The target, a biotin-requiring enzyme from Arthrobacter or possibly one domain of it: MEILFPMMSGDPAEPGVLLEWRAPDGSAVAAYQVIAEVTVNKFDAEINTPVAGTLAWVVAEGDEVAQGAVIATIE

The starting binder, an antibody Fv: VH: QVQLQESGPGLVKPSQTLSLTCSFSGFSFSTDINEIGWIRQPSGKGLEWLAHILLGGTEGYNPSLKSRLTISKDTSKNQVSLKITSVTAADTAVYFCARRIYFQTGFSSWGQGTLVTVSS VL: DIQMTQSTSSLSASVGDRVTITCRASQSINGQLNWYQQKPGKAVKLLIYWTSNLHSGVPSRFSGSGSGTDYTLTISSLQQEDFATYFCQQYSPPTVTFGQGTKLEIK

In silico complex, binder last:
């Protein structure tokens, strides 16, 4: 299952940043667990996984990420 | 295009189980990111979220009602069902199903609702 | 869980007015705040998602703003068709919570 960077602003071309991973790469995560913190402009958000599974990071902390892009997978 | 249609019994007696079905089209049940939620509205009152199911299988329930609620899916029929046990007059409402992409878009598509009356 | 309060249950205004509807969370939320429009006999419509994103097909006179606990829906020039009830909604996984609604009545 792919986890997407949320559409947080009225301008979909505005890039976001992955601020922090809240769960280690390769770790088991529970449904609804917070896995990352992201930002667009001045808005910070926590990203939850909707499913349990094994987390794999697709982007690194500090990466600029397009809104709607894949940031992680849960297997 | 996304379409949702609720169906239900119309009238249910107190203490019985209310069963509702949401039939949908315009998106694949094979994608994990689609979420179907059930929301109800008593006459003249606000919207109350009951439950949701991610089409990959993860369920969420309103904690105040959780002991009475069961949500389920039938992928072969493009249907999601909700059961509410031990109904009372307080369960009289219009029941909606609605679809969203998990945590991103809000409930972007809603059915027209189905009225359920709990009466002796 | 997080409570969503719409302090105004009904509001009257004239066509052409600027209207602001408010929604307050019981604790800070991450901007996962949506707005819906409900008219009698019609399906509920999503207007705004993630505080300020206008949903496809929604007129540009609608806008959203806010942060932390305080969020607003604004209609810049009220039209006859904007008579409806407006709900805010937040998501704190797994829980979805709606405000109680604000009925907008046009004079």
């Amino acid at each position: 299952m792919e986890i997407l960077f949320p559409m947080m602003s009225g301008d979909p071309a505005e890039p976001g940043v992955l601020l922090e991973w809240r769960a280690p790469d390769g770790s088991a995560v529970a449904a609804y667990q917070v896995i990352a913190e992201v930002t667009v402009n001045k808005f910070d958000a926590e990203i939850n996984t909707p499913v349990a599974g094994t987390l794999a990071w697709v982007v690194a902390e500090g990466d600029e990420v397009a809104q709607g892009a894949v940031i992680a997978t849960i297997e | 295009q996304v379409q949702l249609q609720e169906s239900g019994p119309g009238l249910v007696k107190p203490s019985q189980t209310l069963s509702l079905t949401c039939s949908f089209s315009g998106f694949s049940f094979s994608t994990d990111i689609n979420e179907i939620g059930w929301i109800r509205q008593p006459s003249g009152k606000g919207l109350e979220w009951l439950a949701h199911i991610l089409l990959g299988g993860t369920e969420g329930y309103n904690p105040s009602l959780k002991s009475r609620l069961t949500i389920s899916k039938d992928t072969s029929k493009n249907q999601v069902s909700l059961k509410i046990t031990s109904v009372t007059a307080a369960d009289t409402a219009v029941y909606f199903c609605a679809r969203r992409i998990y945590f991103q878009t809000g409930f972007s598509s809603w059915g027209q609702g189905t009225l359920v009356t709990v009466s002796s | 869980d997080i409570q969503m309060t719409q302090s105004t249950s009904s509001l009257s205004a004239s066509v052409g007015d600027r209207v602001t509807i408010t929604c307050r969370a019981s604790q800070s939320i991450n901007g996962q705040l949506n707005w819906y429009q409900q008219k009698p006999g019609k399906a509920v419509k999503l207007l705004i998602y993630w505080t300020s994103n206008l949903h496809s097909g929604v007129p540009s006179r609608f806008s959203g703003s806010g942060s932390g606990t305080d969020y607003t829906l604004t209609i810049s020039s009220l039209q006859q068709e904007d008579f409806a009830t407006y709900f805010c909604q937040q998501y704190s996984p797994p829980t979805v919570t709606f405000g109680q609604g604000t009925k907008l009545e046009i004079k």

The site spans target strand residues Met1 to Leu4, Phe43, Ala45, Glu46 and Asn48, and loop residues Pro6 to Gly10, Ala31, Tyr32, Pro50, Val51 and Gly68. Binder residues are marked VH or VL, and numbering runs sequentially along each chain.

All structures and effects here come from comparing computed predictions, not from measurement. The starting design, which has no reliably modelled position on the target, is the first running best.

## Variant 1

With VH p.Asp32Ser, VH p.Ile33Tyr and VL p.Pro93Asn, does the binder hold the target any differently? Yes, it is predicted to lose hold. CDR-H1 sheds a charge and gains a ring, while CDR-L3 loses a rigid proline. Neither design docks convincingly, so contacts cannot explain the loss.

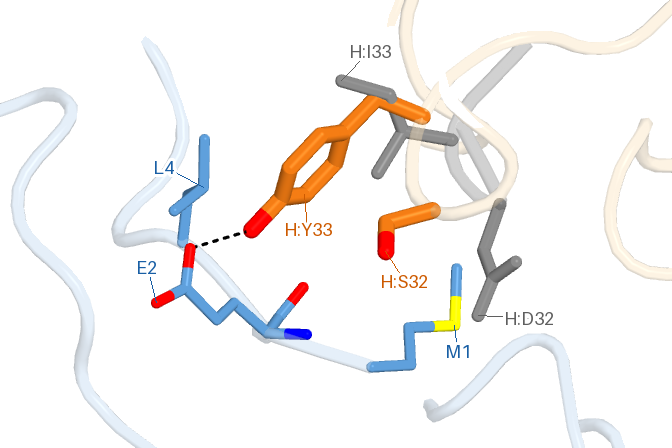
VH p.Ile33Tyr and p.Asp32Ser near target Met1, Glu2 and Leu4, with old side chains gray, new ones orange and target residues blue. These views use one predicted model apiece and draw its polar contacts as dashes; the text follows the consensus of the predictions, so the two can differ.

## Variant 2

Is binding preserved with VH p.Phe103Trp, VH p.Gln104Ile and VL p.Trp50Leu? No, predicted binding is reduced. CDR-H3 gets a larger ring and loses an amide, and CDR-L2 gives up an aromatic. The binder's placement stays uncertain.

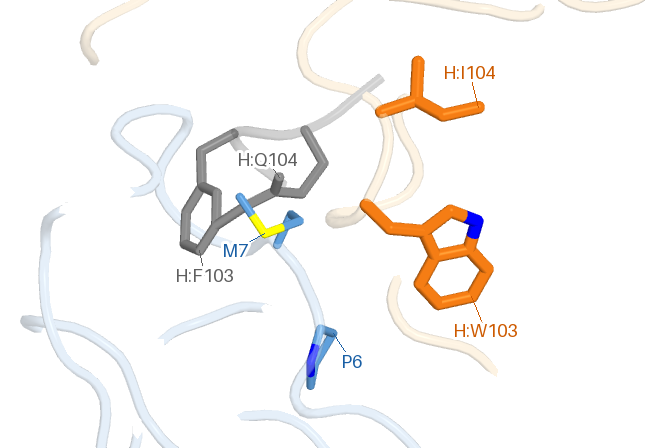
VH p.Phe103Trp and p.Gln104Ile near target Pro6 and Met7, with the old binder overlaid on the new pose.

## Variant 3

Would VH p.Ile33Val, p.Leu54Ile and p.Tyr102Arg give a firmer hold? No, the modelled hold is less firm. Two conservative swaps in CDR-H1 and CDR-H2 accompany a new positive charge in CDR-H3, with no dependable structure to show which matters.

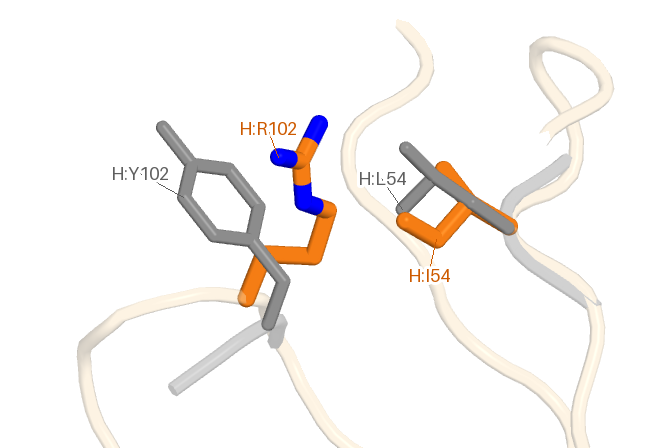
VH p.Tyr102Arg and p.Leu54Ile, with the old binder overlaid on the new pose.

## Variant 4

Could VH p.Asp32Glu, VH p.Leu54Val and VL p.Tyr91Phe cost the binder some grip? Yes, the predicted grip loosens. A longer acid in CDR-H1, a shorter hydrophobic side chain in CDR-H2 and one less hydroxyl in CDR-L3 leave the docking unresolved.

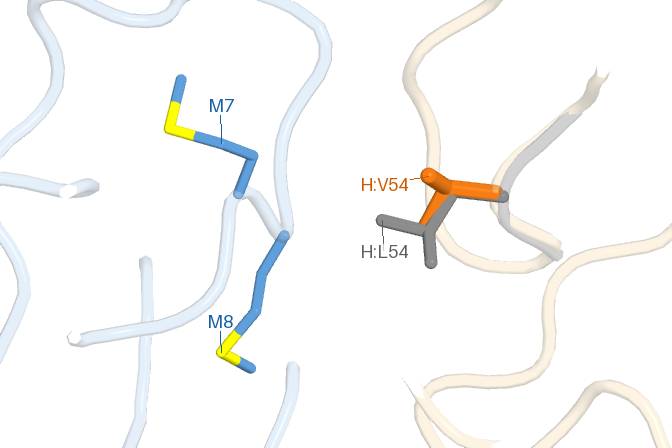
VH p.Leu54Val near target Met7 and Met8, with the old binder overlaid on the new pose.

## Variant 5

If we swap in VH p.Thr58Trp, VH p.Gln104Val and VL p.Trp50Phe, does the hold change? Yes, the computed hold weakens. CDR-H2 gains bulk, while CDR-H3 and CDR-L2 lose some. There are no trustworthy contacts to interpret, and the start remains the running best.

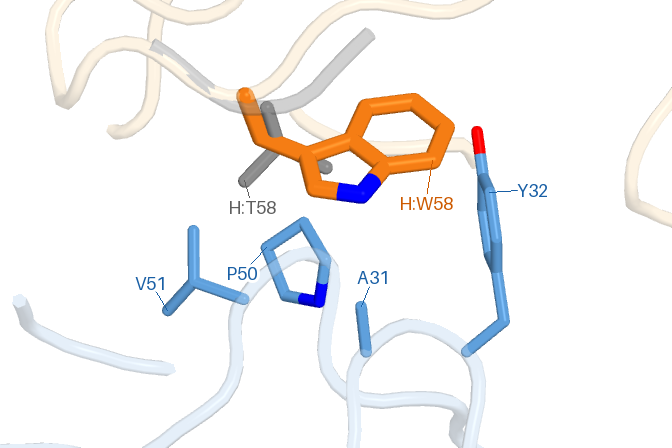
VH p.Thr58Trp near target Ala31, Tyr32, Pro50 and Val51.

## Variant 6

Does binding survive VH p.Leu54Phe, VH p.Gln104Met and VL p.Tyr49Met? Yes, it is predicted to improve, and this becomes the running best.

The binder now takes a definite position. VH Phe54 in CDR-H2 rests against target Pro50, and VH Met104 in CDR-H3 meets target Ile47, both nonpolar pairings. VL Met49, in the framework, makes no consistent contact. The swaps arrive together, so this comparison cannot divide the credit.

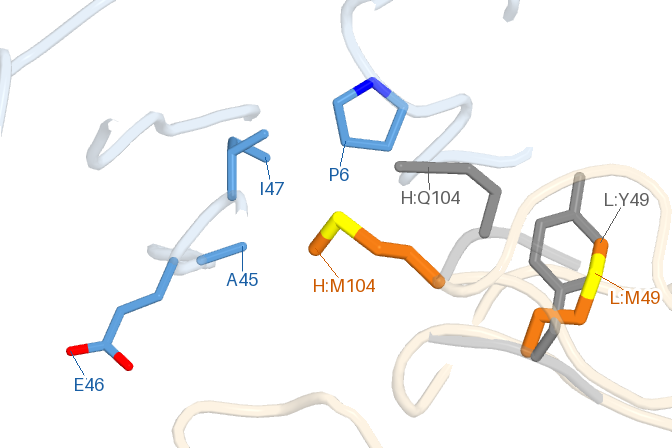
VH p.Gln104Met and VL p.Tyr49Met near target Pro6, Ala45, Glu46 and Ile47, with the old binder overlaid on the new pose.

## Variant 7

Would the binder hold more firmly with VH p.Thr58Phe? No, far less firmly in the prediction. VH Thr58 in CDR-H2 lies against target Tyr32 and Pro50 and hydrogen-bonds to the Pro50 backbone. Phenylalanine is larger and lacks a hydroxyl, which may be why the binder loses its clear placement.

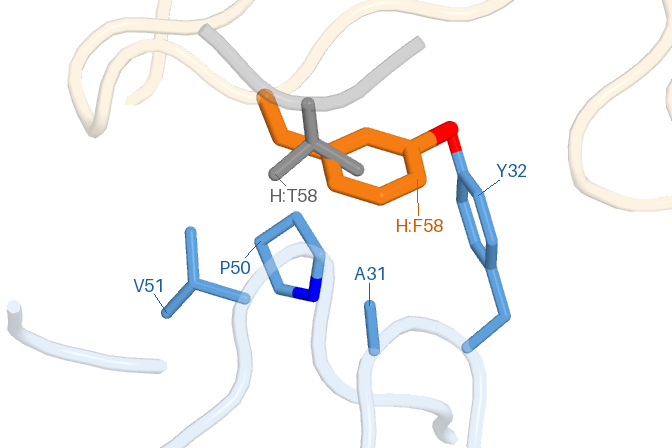
VH p.Thr58Phe near target Ala31, Tyr32, Pro50 and Val51.

## Variant 8

Could VH p.Asp32Tyr, VH p.Met104Glu and VL p.Met49Tyr loosen the grip? Yes, the modelled grip loosens greatly. Of the replaced residues, only VH Met104 has a steady partner, target Ile47, and a charge would plausibly suit that greasy neighbor poorly. The docking becomes uncertain, though, and either other swap could contribute.

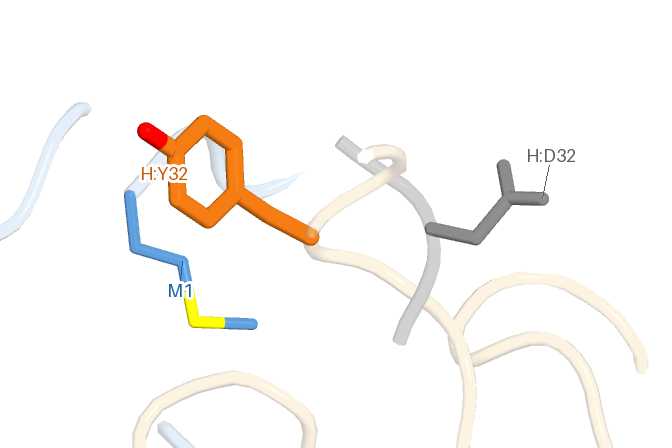
VH p.Asp32Tyr near target Met1.

## Variant 9

Does VL p.Pro93Arg change the binder's hold? Yes, it is predicted to weaken. VL Pro93 in CDR-L3 sits against target Tyr32 and Asn48, whereas the arginine variant finds no settled position. The compact ring probably provides a fit or loop shape that a long, charged side chain cannot.

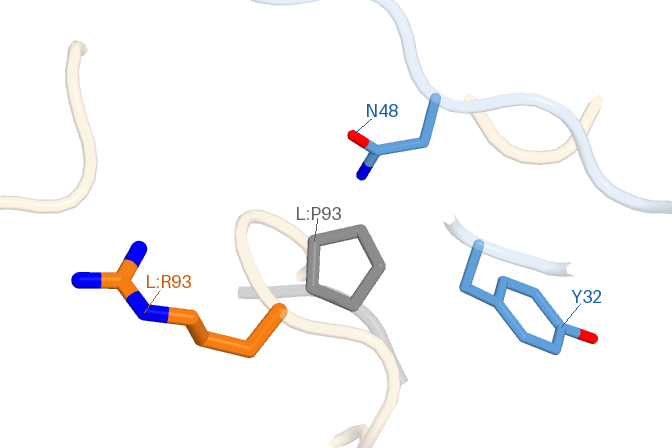
VL p.Pro93Arg near target Tyr32 and Asn48.

## Variant 10

Is binding preserved with VH p.Phe54Leu? Preserved and improved, by prediction, so the original leucine returns to the running best.

Both side chains touch target Pro50. Elsewhere, VH Met104 gains target Leu4, VH Phe103 leaves target Asn48 and Pro50, and VL Thr51 leaves target Phe43. These shifts do not clearly explain the gain, though the smaller leucine may fit more easily. A successful combination can evidently include a swap worth undoing.

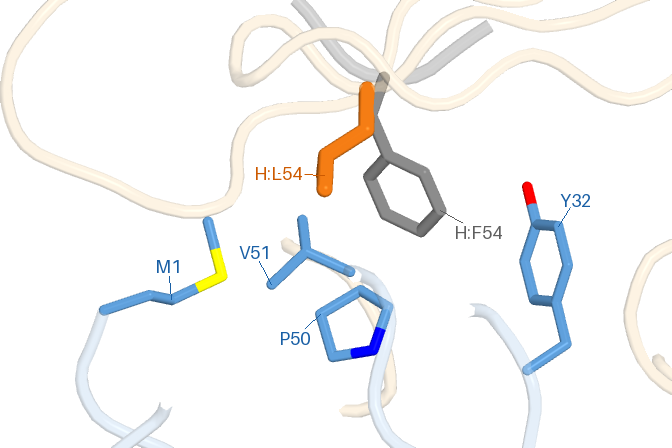
VH p.Phe54Leu near target Met1, Tyr32, Pro50 and Val51.

## Variant 11

Would VH p.Leu54Ser make the hold firmer? No, the computed hold is far weaker. Small, polar serine probably cannot cover target Pro50 as leucine does, and the binder no longer docks reliably.

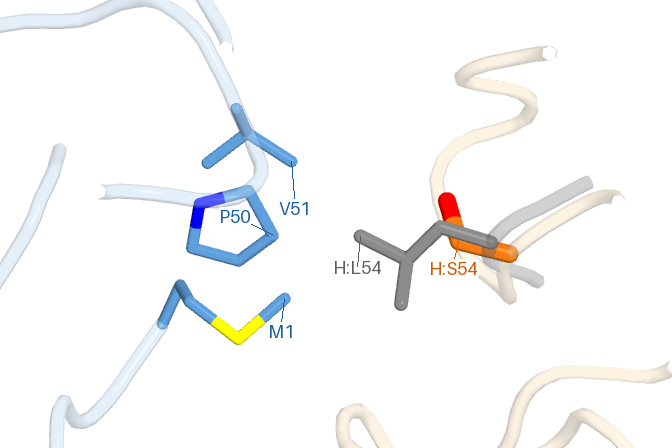
VH p.Leu54Ser near target Met1, Pro50 and Val51.

## Variant 12

Could VL p.Met49Tyr alone cost some grip? Yes, the predicted grip loosens sharply. Methionine has no steady target partner, while tyrosine grazes target Met7, and VL Asn53 gains a hydrogen bond to the target Gly10 backbone. Those contacts do not explain the loss. Flexible methionine may help indirectly, by accommodating the neighboring loops.

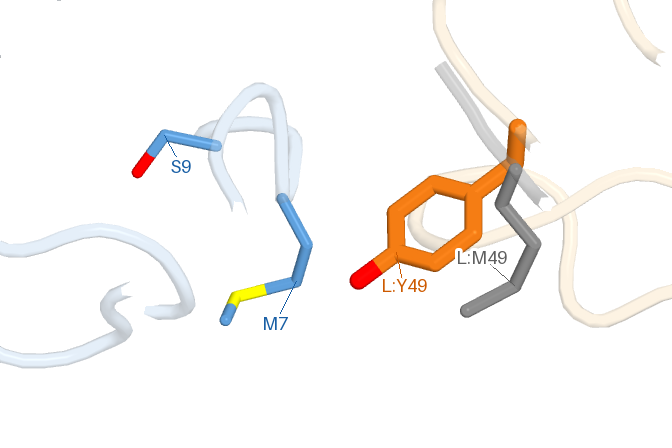
VL p.Met49Tyr near target Met7 and Ser9.

## Variant 13

If we swap in VH p.Phe103Arg, does the binder hold differently? Yes, it loses much of its modelled hold. VH Phe103 in CDR-H3 presses against target Pro6, Glu46 and Ile47, and with arginine the placement becomes doubtful. Despite the nearby acid, this patch seems to prefer a nonpolar ring to a positive charge.

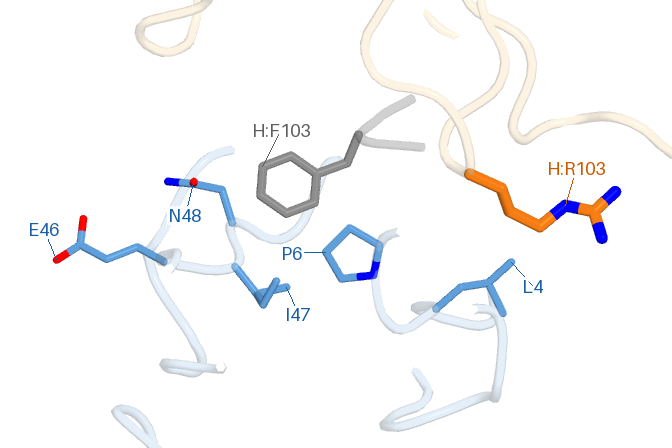
VH p.Phe103Arg overlaid on the earlier pose, near target Leu4, Pro6, Glu46, Ile47 and Asn48.

## Variant 14

Is binding maintained with VH p.Ile33Tyr, VH p.Gly60Ala and VL p.Ser52Asn? Yes, predicted binding improves, and all three swaps carry forward.

In CDR-H1, VH Ile33 touches only target Met1. Tyrosine keeps that contact, reaches target Leu4 and hydrogen-bonds to the target Glu2 backbone, a plausible fit for a ring bearing a hydroxyl. In CDR-H2, VH Ala60 adds a methyl and rests on target Tyr32, which glycine only brushes. In CDR-L2, VL Asn52 just reaches target Phe43, where serine has no steady contact.

VH Phe103 also trades target Ile47 for Ile3, Leu4 and a backbone-to-backbone hydrogen bond with Met7, while VH Met104 loses target Leu4. No swap earns sole credit, and VH Tyr33 also appears in the unsuccessful first variant.

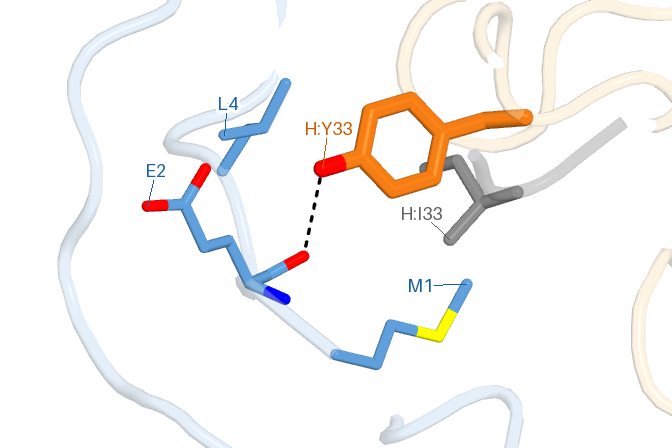
VH p.Ile33Tyr near target Met1, Glu2 and Leu4.

## Variant 15

Would the binder hold more firmly with VL p.Asn30Thr? Yes, it is predicted to, making this the running best.

VL Asn30 in CDR-L1 lies against target Asp44. Threonine instead nestles against target Glu46, forming a backbone-to-backbone hydrogen bond and a further hydrogen bond to that residue. Threonine favors extended backbones, which may help it pair with this strand. VL Asn53 also shifts its packing from target Gly10 to Met8.

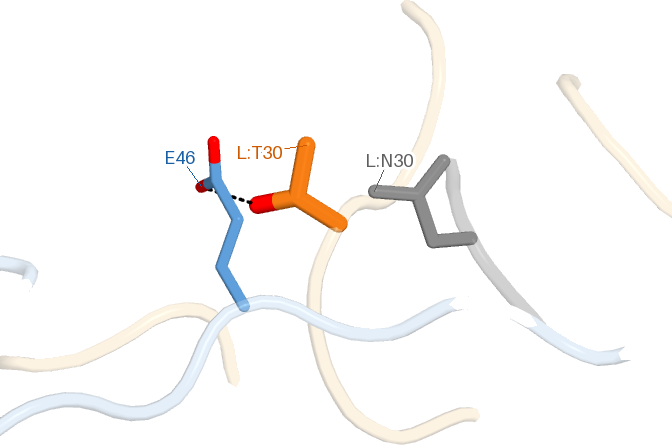
VL p.Asn30Thr near target Glu46, with the old binder overlaid on the new pose.

## Variant 16

Could VH p.Thr31Ser cost any grip? No, the computed grip stays about the same, and the running best is unchanged. Neither residue at this CDR-H1 position consistently touches the target, so the lost methyl probably matters little.

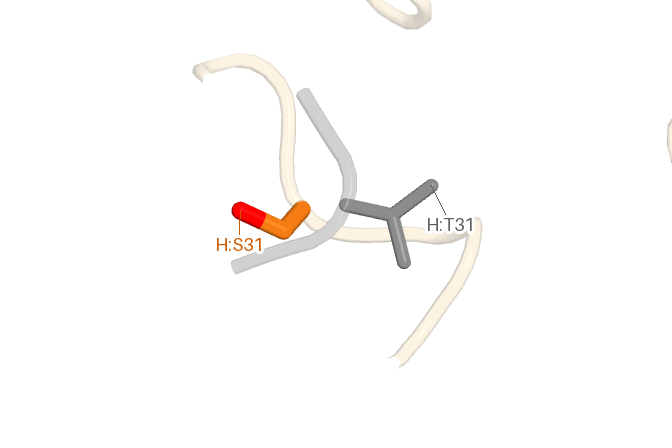
VH p.Thr31Ser in close-up.

## Variant 17

Do VH p.Leu54Phe, p.Gly56Ala and p.Thr58Asp alter the hold? Yes, the predicted hold falls steeply, and the docking becomes unreliable.

All three lie in CDR-H2. Phenylalanine has already fared worse than leucine against target Pro50. VH Gly56 has no steady contact, but alanine could restrict the loop. Aspartate puts a charge where VH Thr58 meets target Tyr32 and the Pro50 backbone. Any of these could contribute.

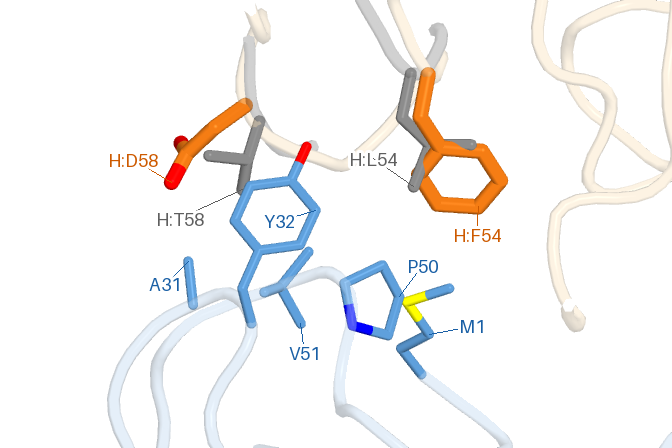
VH p.Thr58Asp and p.Leu54Phe near target Met1, Ala31, Tyr32, Pro50 and Val51.

## What this target wants

The overall best is variant 15: VH: QVQLQESGPGLVKPSQTLSLTCSFSGFSFSTDYNEIGWIRQPSGKGLEWLAHILLGGTEAYNPSLKSRLTISKDTSKNQVSLKITSVTAADTAVYFCARRIYFMTGFSSWGQGTLVTVSS VL: DIQMTQSTSSLSASVGDRVTITCRASQSITGQLNWYQQKPGKAVKLLIMWTNNLHSGVPSRFSGSGSGTDYTLTISSLQQEDFATYFCQQYSPPTVTFGQGTKLEIK

It has a confidently modelled interface and is predicted to bind far better than the start. It carries VH p.Ile33Tyr, p.Gly60Ala and p.Gln104Met, with VL p.Asn30Thr, p.Tyr49Met and p.Ser52Asn.

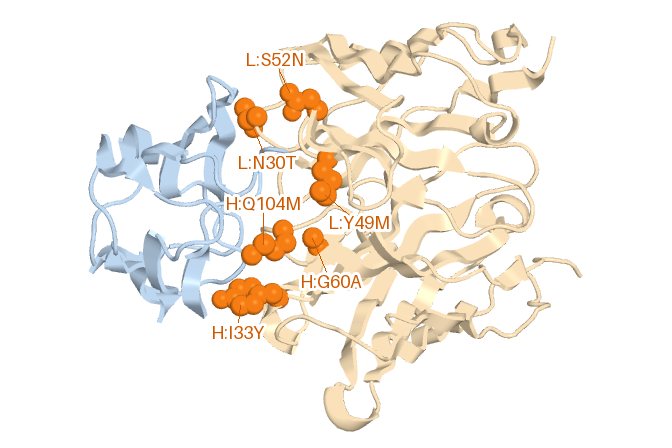
The final complex, with the target pale blue, the binder pale orange and side chains that differ from the start as orange spheres.

The predictions favor compact side chains around target Tyr32 and Pro50: leucine at VH 54, hydrogen-bonding threonine at VH 58 and proline at VL 93. They also favor an aromatic at VH 103 against target Ile3, Leu4 and Pro50, threonine at VL 30 to pair with target Glu46, and methionine at VL 49 despite its lack of steady contact.

Other contacts are never tested alone. VH Tyr33 meets target Met1 and Glu2, VH Ala60 and VL Pro94 meet target Tyr32, VH Tyr102 meets target Pro50, and VL Asn52 meets target Phe43. Along the target loop from Pro6 to Ser9, VH Met104 and VL Trp50 supply nonpolar surface, while VL Asn53 hydrogen-bonds to the backbone.

The predictions argue against arginine at VH 103 or VL 93, a bulky ring at VH 58, tyrosine at VL 49, and serine or, less severely, phenylalanine at VH 54.